User: The target is the bacterial sulfur carrier protein ThiS.

Target sequence: MQSQMEIKIHINGKPSTFKETLSIDQLLSELGYKDHFVAVAVNSQCILRKNYGTHQIQSADEIEILAPMAGG

Starting binder sequence: SSPAAAQAALEAYLAYNLRRKVELIIEVVIGMLLSDSPKVKEELKKEAEEKLKGFDKMYKIIAKQVKSPESKKIVEELKKKGDALKSVLKAN

In silico complex, binder last:
């Protein structure tokens, strides 16, 4: 990355800040979803799993991570 | 046991029930996404769609009853999850 730009997003309704933009895959890893099968929507639009590695999250994005209940 | 305390307890109960509905729908949708059977995927999709209609009805009732900013924020967060689930069903 040529420059570092802080991004401010909402994840499941909670504000979060990251030092730089990241892909959905990277976000899921940062949040501890690495071993979970989840669905993701950005700004109320589903992102297909095949695009998780290339979809770059933008500042002001509203991200919904749809994960089943833990342990079951 | 004041009227304000009773209202707060009601709002917590309503938000909890709405959250439970969303959580059940998420499990159905994840099961749909994981299925290798086109017939099972379609059945789970229909189930999720029917449950989302019930969620929407419950949301509309609850949204009129919650007063506190805290409860409204929770209820609207759950509505956004419902909208995300609809988008997943449309795309898959």
């Amino acid at each position: 990355m040529q420059s570092q730009m802080e991004i401010k997003i909402h994840i499941n309704g909670k504000p979060s800040t990251f030092k730089e933009t990241l892909s959905i895959d990277q976000l899921l890893s940062e949040l501890g979803y690495k071993d979970h099968f989840v669905a993701v929507a950005v700004n109320s639009q589903c992102i297909l799993r095949k695009n998780y590695g290339t979809h770059q999250i933008q500042s002001a994005d509203e991200i919904e991570i749809l994960a089943p209940m833990a342990g079951g | 046991s004041s009227p304000a305390a009773a209202q707060a307890a009601l709002e917590a109960y309503l938000a909890y029930n709405l959250r439970r509905k969303v959580e059940l729908i998420i499990e159905v949708v994840i099961g749909m996404l994981l299925s290798d059977s086109p017939k099972v995927k379609e059945e789970l999709k229909k189930e999720a769609e029917e449950k989302l209609k019930g969620f929407d009805k419950m949301y509309k009732i609850i949204a009129k009853q919650v007063k506190s900013p805290e409860s409204k924020k929770i209820v609207e967060e759950l509505k956004k999850k419902g909208d995300a689930l609809k988008s997943v069903l449309k795309a898959n």

Model: All structures and outcomes here are computed predictions, and none has been confirmed by experiment.

User: The first step changes leucine 34 to lysine in the binder's first helix. What happens?

Model: The design ranks far better and becomes the baseline. Leu34 rests against the target's Phe37, and so does Lys34, so the contacts don't explain the gain. Lysine may suit a partly exposed site, offering its carbon chain to the ring and its charged tip to water.

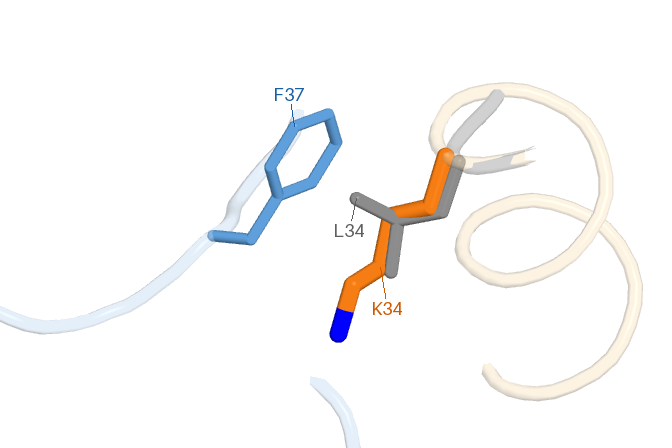
Leucine 34 to lysine beside the target's Phe37, with the old side chain gray, the new one orange and the target residue blue. These views use one predicted model apiece and draw its polar contacts as dashes; the discussion ignores those that don't recur across predictions.

User: What about glutamate 23 to arginine and glutamate 27 to arginine in helix 1, with alanine 84 to isoleucine in helix 3?

Model: That ranks far worse, so the baseline stays. Arg23 loses glutamate's contact with the target's Met69, while position 27 remains marginal. Ile84 keeps alanine's contacts with the target's Glu64 and Leu66 and adds Ala41. Elsewhere, the binder gains a salt bridge to Glu64 but loses hydrogen bonds to Asn12 and Ser44 and some packing against Phe37. Either the reversed charges or the added bulk could be responsible.

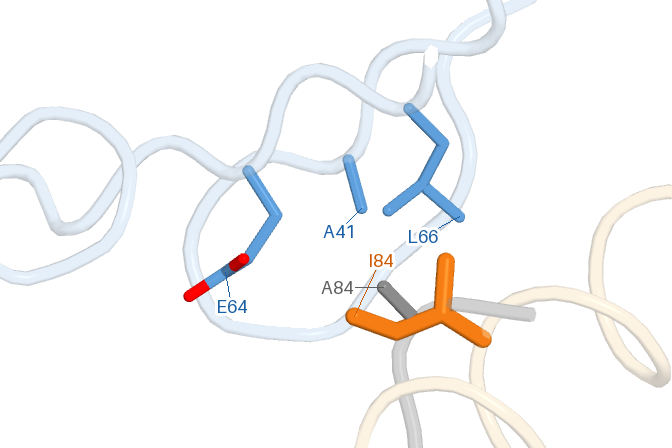
Alanine 84 to isoleucine with the target's Ala41, Glu64 and Leu66.

User: And glutamate 23 to aspartate, lysine 80 to glutamate and alanine 84 to serine?

Model: This variant ranks far worse and is dropped. It has no reliable placement on the target. In the baseline, Lys80 in helix 3 forms a salt bridge with the target's Glu62, so glutamate there could turn attraction into repulsion, though the other substitutions may contribute.

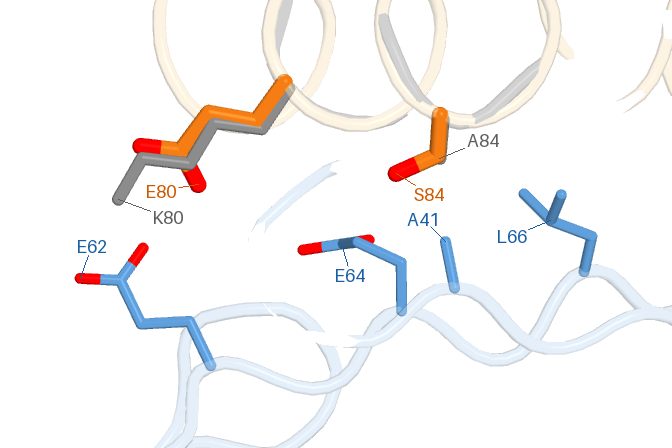
Alanine 84 to serine and lysine 80 to glutamate, overlaid on the earlier pose, with the target's Glu62, Glu64 and Leu66.

User: How do glutamate 23 to methionine, lysine 80 to tyrosine and lysine 81 to arginine fare?

Model: Together they rank far worse and are not kept. The new contacts are too uncertain to read. Tyrosine lacks the charge to pair with the target's Glu62. The binder's Lys81 reaches the target's Asn12, Glu64, Leu66 and Ile65 backbone, an arrangement that arginine's broader tip might not fit.

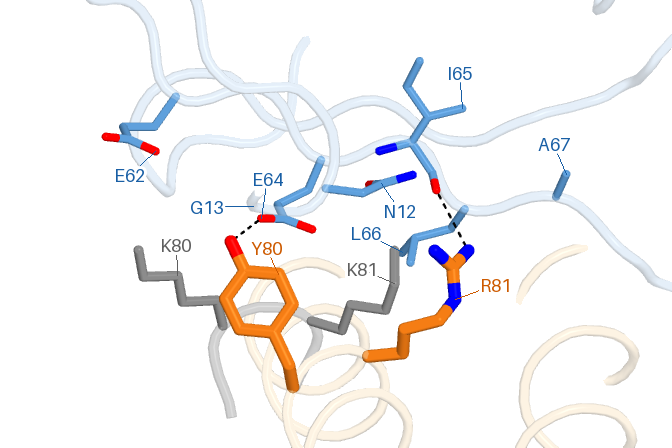
Lysine 81 to arginine and lysine 80 to tyrosine near the target's Asn12, Glu62, Glu64 and Ile65.

User: Suppose helix 1 takes alanine 6 to lysine, glutamate 23 to asparagine and glutamate 27 to histidine.

Model: It ranks far worse, and the baseline holds. Ala6 has no lasting target contact, Glu23 lies against the target's Met69, and Glu27 grazes Pro68 and Met69. The variant yields no trustworthy complex, so the cause is unclear.

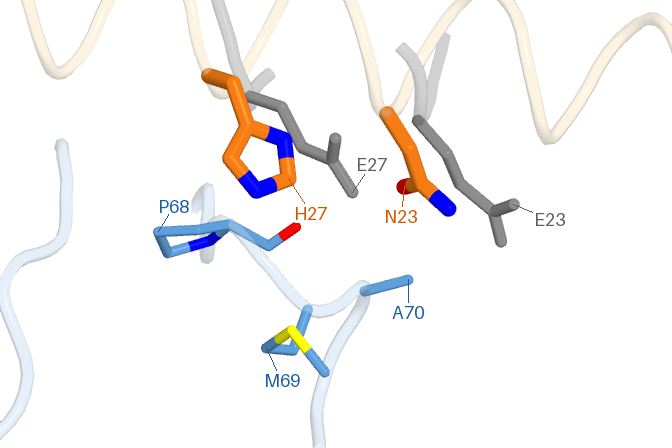
Glutamate 23 to asparagine and glutamate 27 to histidine near the target's Pro68, Met69 and Ala70.

User: What comes of alanine 6 to arginine, with glutamate 77 to asparagine and leucine 85 to alanine in helix 3?

Model: The result ranks better, and all three substitutions enter the baseline. Position 6 still has no stable contact, and position 77 still only brushes the target's Gly13. Ala85 gives up most of leucine's packing against the target's Leu66, and the binder's Lys81 loses its own. These contacts don't account for the improvement, and no one substitution can be credited.

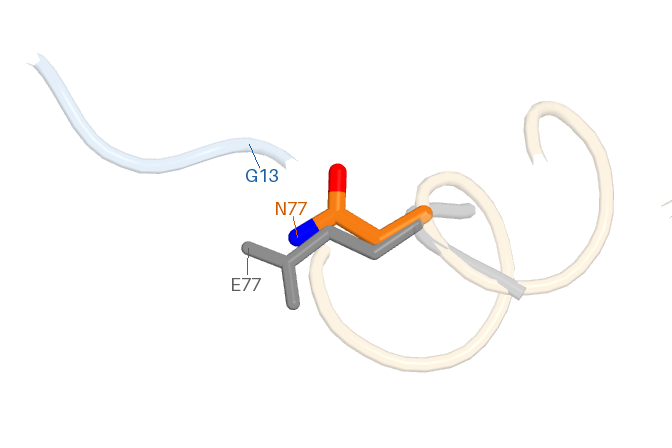
Glutamate 77 to asparagine beside the target's Gly13.

User: How does isoleucine 30 to leucine, in helix 1, compare?

Model: It ranks about the same and is not adopted. Ile30 sits against the target's Phe37, Val38 and Pro68. Leu30 keeps these and adds Ala67, which the binder's Ile26 stops touching. This hydrophobic patch seems to accept either isomer.

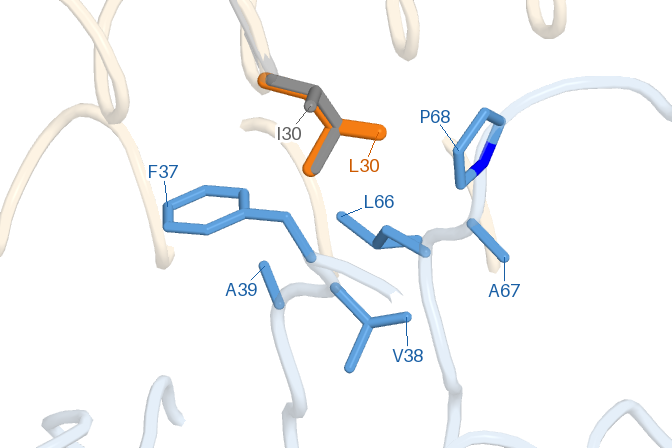
Isoleucine 30 to leucine among the target's Phe37, Val38, Ala67 and Pro68.

User: What about isoleucine 30 to tyrosine, lysine 34 to valine and lysine 80 to glutamine?

Model: That combination ranks far worse and is discarded. Its position on the target is unresolved. Tyrosine may crowd the patch Ile30 occupies, valine shortens the side chain beside the target's Phe37, and glutamine cannot form a salt bridge with Glu62. This step cannot separate those effects.

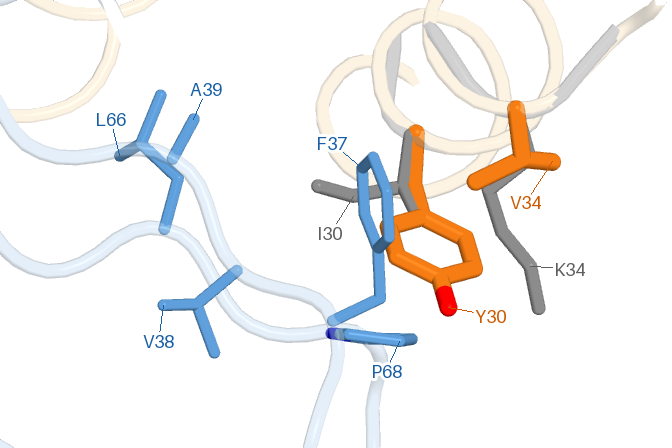
Isoleucine 30 to tyrosine and lysine 34 to valine, overlaid on the earlier pose, with the target's Phe37, Val38 and Pro68.

User: And glutamate 23 to asparagine alone?

Model: The ranking is essentially unchanged, so Glu23 stays. Both residues lie against the target's Met69, which suggests that this contact needs no negative charge. The earlier drop involving Asn23 may therefore owe more to Lys6 or His27, although the baseline has since changed.

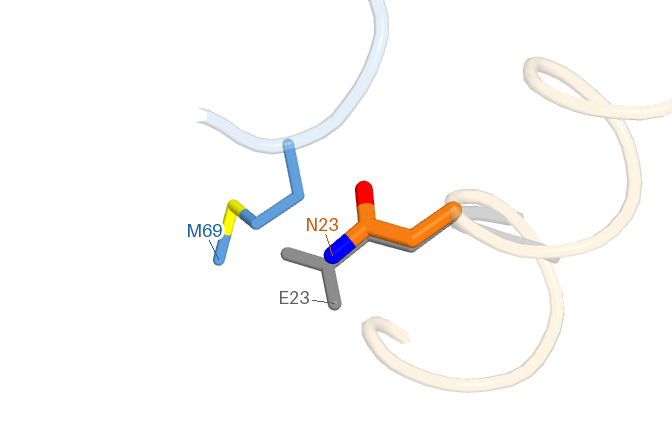
Glutamate 23 to asparagine beside the target's Met69.

User: What does the neighboring substitution, leucine 24 to threonine, do?

Model: It ranks about level with the baseline and is left out. Neither residue touches the target consistently, which may be why a smaller, more polar side chain matters little.

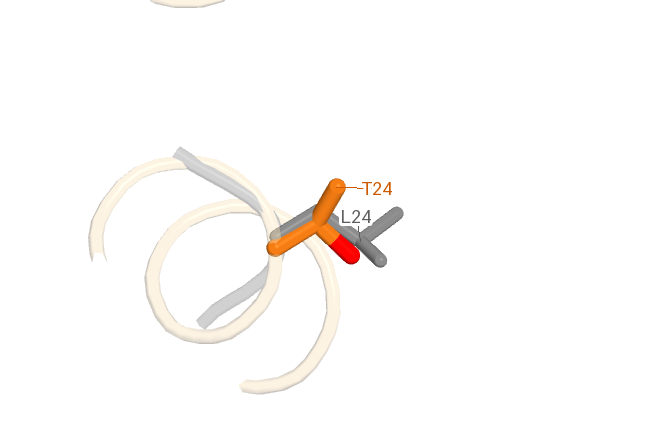
Leucine 24 to threonine, with no target residue near enough to draw.

User: Take isoleucine 30 to arginine, glutamate 49 to lysine in helix 2, and alanine 84 to aspartate.

Model: The design ranks far worse, and nothing carries forward. No dependable binding arrangement is predicted. Arg30 would bring a charge into the hydrophobic patch, and Asp84 would sit near the target's like-charged Glu64. Either is a plausible cause, whereas the binder's Glu49 has no regular target contact to lose.

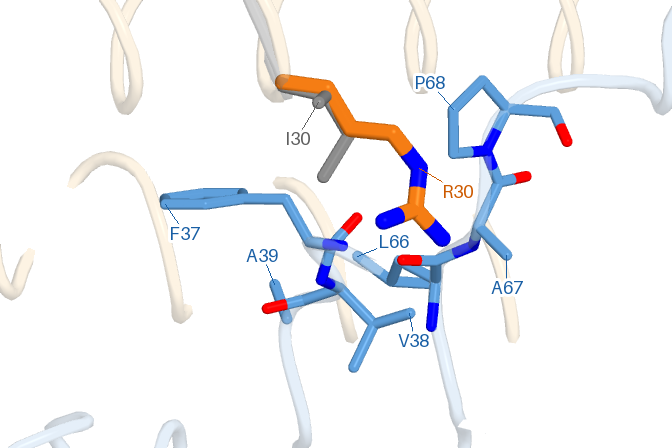
Isoleucine 30 to arginine, overlaid on the earlier pose, with the target's Phe37, Val38, Leu66 and Pro68.

User: What happens with lysine 34 to valine by itself?

Model: It ranks far worse, so Lys34 remains. Valine still meets the target's Phe37, as lysine and leucine do, so touching the ring is not enough. Both branched hydrophobic residues trail lysine, suggesting that its reach, flexibility or charge matters.

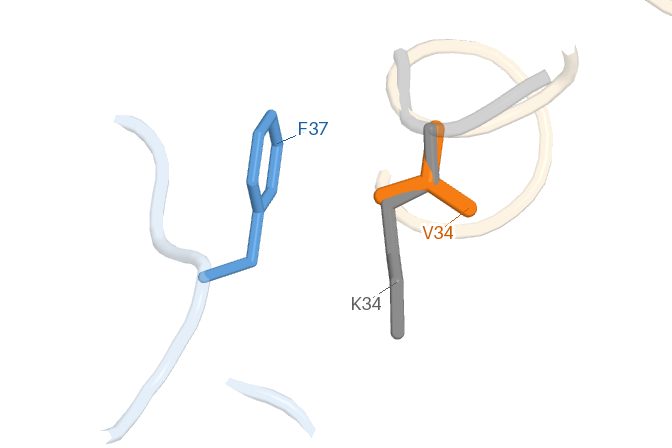
Lysine 34 to valine beside the target's Phe37.

User: And isoleucine 30 to phenylalanine?

Model: Phenylalanine ranks worse and is not kept. It retains the target's Phe37, Val38 and Pro68 and adds Leu66 and Ala67, while the binder's Lys81 regains Leu66. However, the binder's Ile26 loses Leu66 and Ala67, and its Glu27 loses Pro68. The ring may gain its contacts at its neighbors' expense.

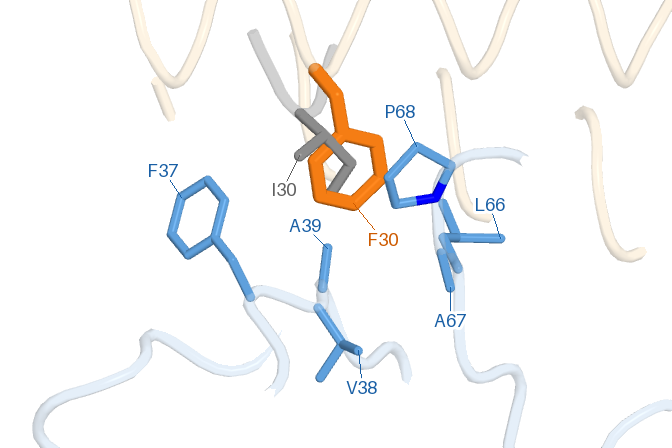
Isoleucine 30 to phenylalanine among the target's Phe37, Val38, Leu66, Ala67 and Pro68.

User: How about isoleucine 30 to leucine and glycine 31 to serine in helix 1, with aspartate 83 to lysine in helix 3?

Model: This set ranks better and becomes the baseline. Leu30 again adds the target's Ala67, Ser31 has no persistent contact, like the glycine before it, and Lys83 newly grazes the target's Ser44. The binder's Ile26, Glu27 and Val88 lose packing against Ala67, Pro68 and Ala39, respectively. Since Leu30 alone makes little difference, the gain probably involves Ser31, Lys83 or the combination. Serine might steady the helix relative to flexible glycine, but that effect is not isolated.

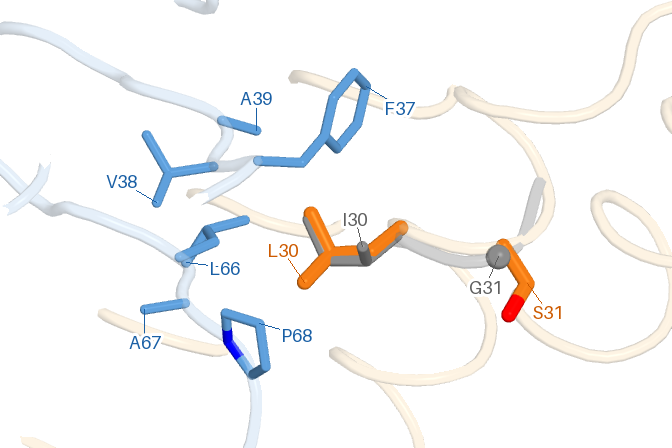
Isoleucine 30 to leucine and glycine 31 to serine near the target's Phe37, Val38, Ala67 and Pro68.

User: What does leucine 33 to aspartate do in helix 1?

Model: The ranking hardly moves, and Leu33 stays. Asp33 keeps the contact with the target's Phe37 and adds a salt bridge to Arg49, while the binder's Leu30 picks up Leu66. The cost of drawing charged groups out of water may offset the new pairing.

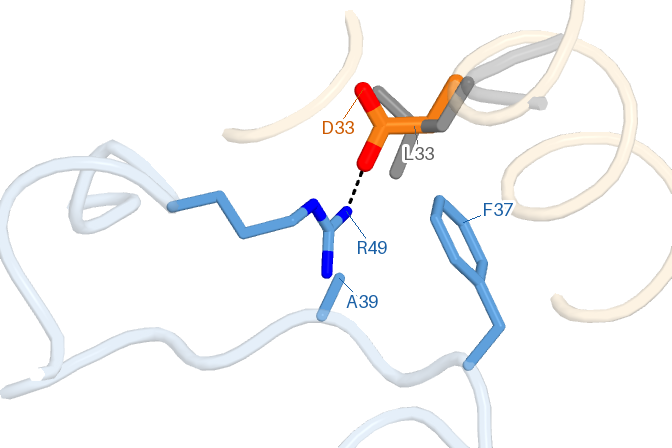
Leucine 33 to aspartate with the target's Phe37, Ala39 and Arg49.

User: And glutamate 27 to leucine, leucine 33 to valine and lysine 34 to valine?

Model: These rank far worse, leaving the baseline as it is. Glu27 now touches the target's Met69 and hydrogen bonds to its backbone, and Leu27 does neither. Both valines still meet the target's Phe37, and the binder's Val88 regains Ala39. Val34 alone causes a large drop on the previous baseline, so it may explain much of this one.

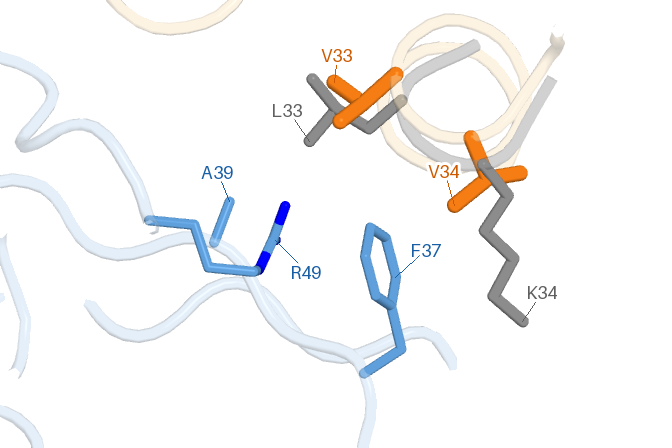
Leucine 33 to valine and lysine 34 to valine near the target's Phe37, Ala39 and Arg49.

User: What about isoleucine 26 to tryptophan, glutamate 27 to tryptophan and lysine 80 to arginine?

Model: The variant ranks far worse and is set aside. It cannot be placed on the target with confidence. The large rings may not fit where Ile26 and Glu27 meet the target's Leu66 and Met69. Arginine keeps the charge that pairs Lys80 with the target's Glu62, but its separate effect is unknown.

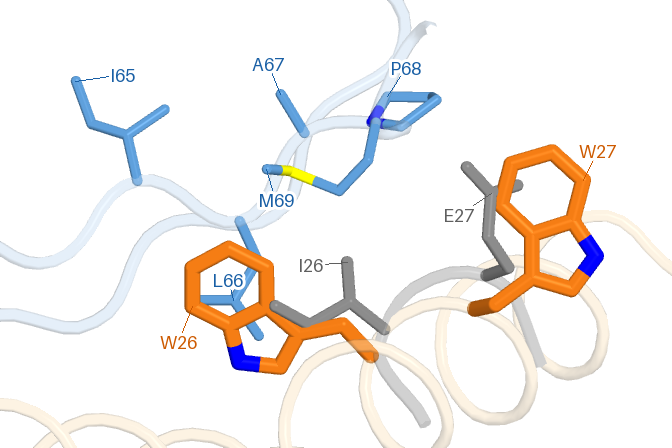
Isoleucine 26 to tryptophan and glutamate 27 to tryptophan near the target's Leu66, Ala67, Pro68 and Met69.

User: Which design is best overall?

Model: The best carries leucine 34 to lysine, alanine 6 to arginine, glutamate 77 to asparagine, leucine 85 to alanine, isoleucine 30 to leucine, glycine 31 to serine and aspartate 83 to lysine. It ranks far better than the start, and its interface is predicted with confidence.

Final binder sequence: SSPAARQAALEAYLAYNLRRKVELIIEVVLSMLKSDSPKVKEELKKEAEEKLKGFDKMYKIIAKQVKSPESKKIVENLKKKGKAAKSVLKAN

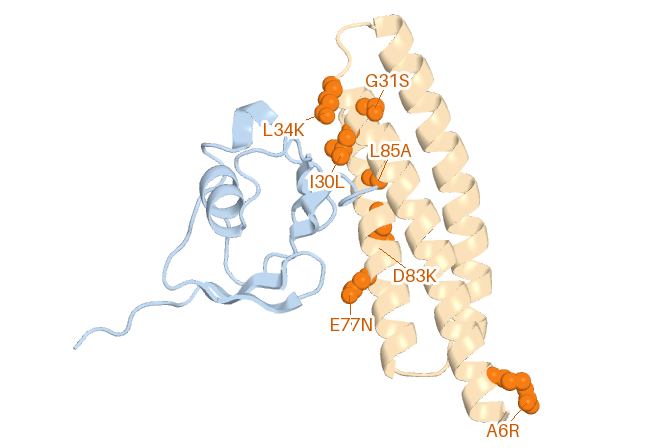
The final complex, with the target pale blue, the binder pale orange and side chains that differ from the start as orange spheres.

User: What does this target want from a binder?

Model: On helix 1, the predictions favor medium-sized aliphatic side chains: Ile26 against the target's Leu66, and leucine or isoleucine at 30 against Phe37, Val38 and Pro68. The clearest preference is for lysine at 34, beside the target's Phe37. Position 33 accepts leucine or aspartate, and position 23 glutamate or asparagine, while Glu27 hydrogen bonds to the target's Met69 backbone.

On helix 3, the favored designs pair Lys80 with the target's Glu62, and Lys81 with its Asn12, Glu64 and Ile65 backbone. A small Ala84 fits against the target's Glu64 and Leu66, Ser87 hydrogen bonds to its Ser44 and Cys46 backbone, and Val88 and Ala91 cover its Cys46. None of these binder residues is varied alone, so their importance is inferred.

The predictions argue against leucine or valine at 34 and phenylalanine at 30. Less firmly, because the substitutions come in groups, they disfavor tyrosine or arginine at 30, tryptophans at 26 and 27, enlarging Ala84, and replacing Lys80 or Lys81. Extra contacts alone, even a salt bridge, do not ensure a better ranking.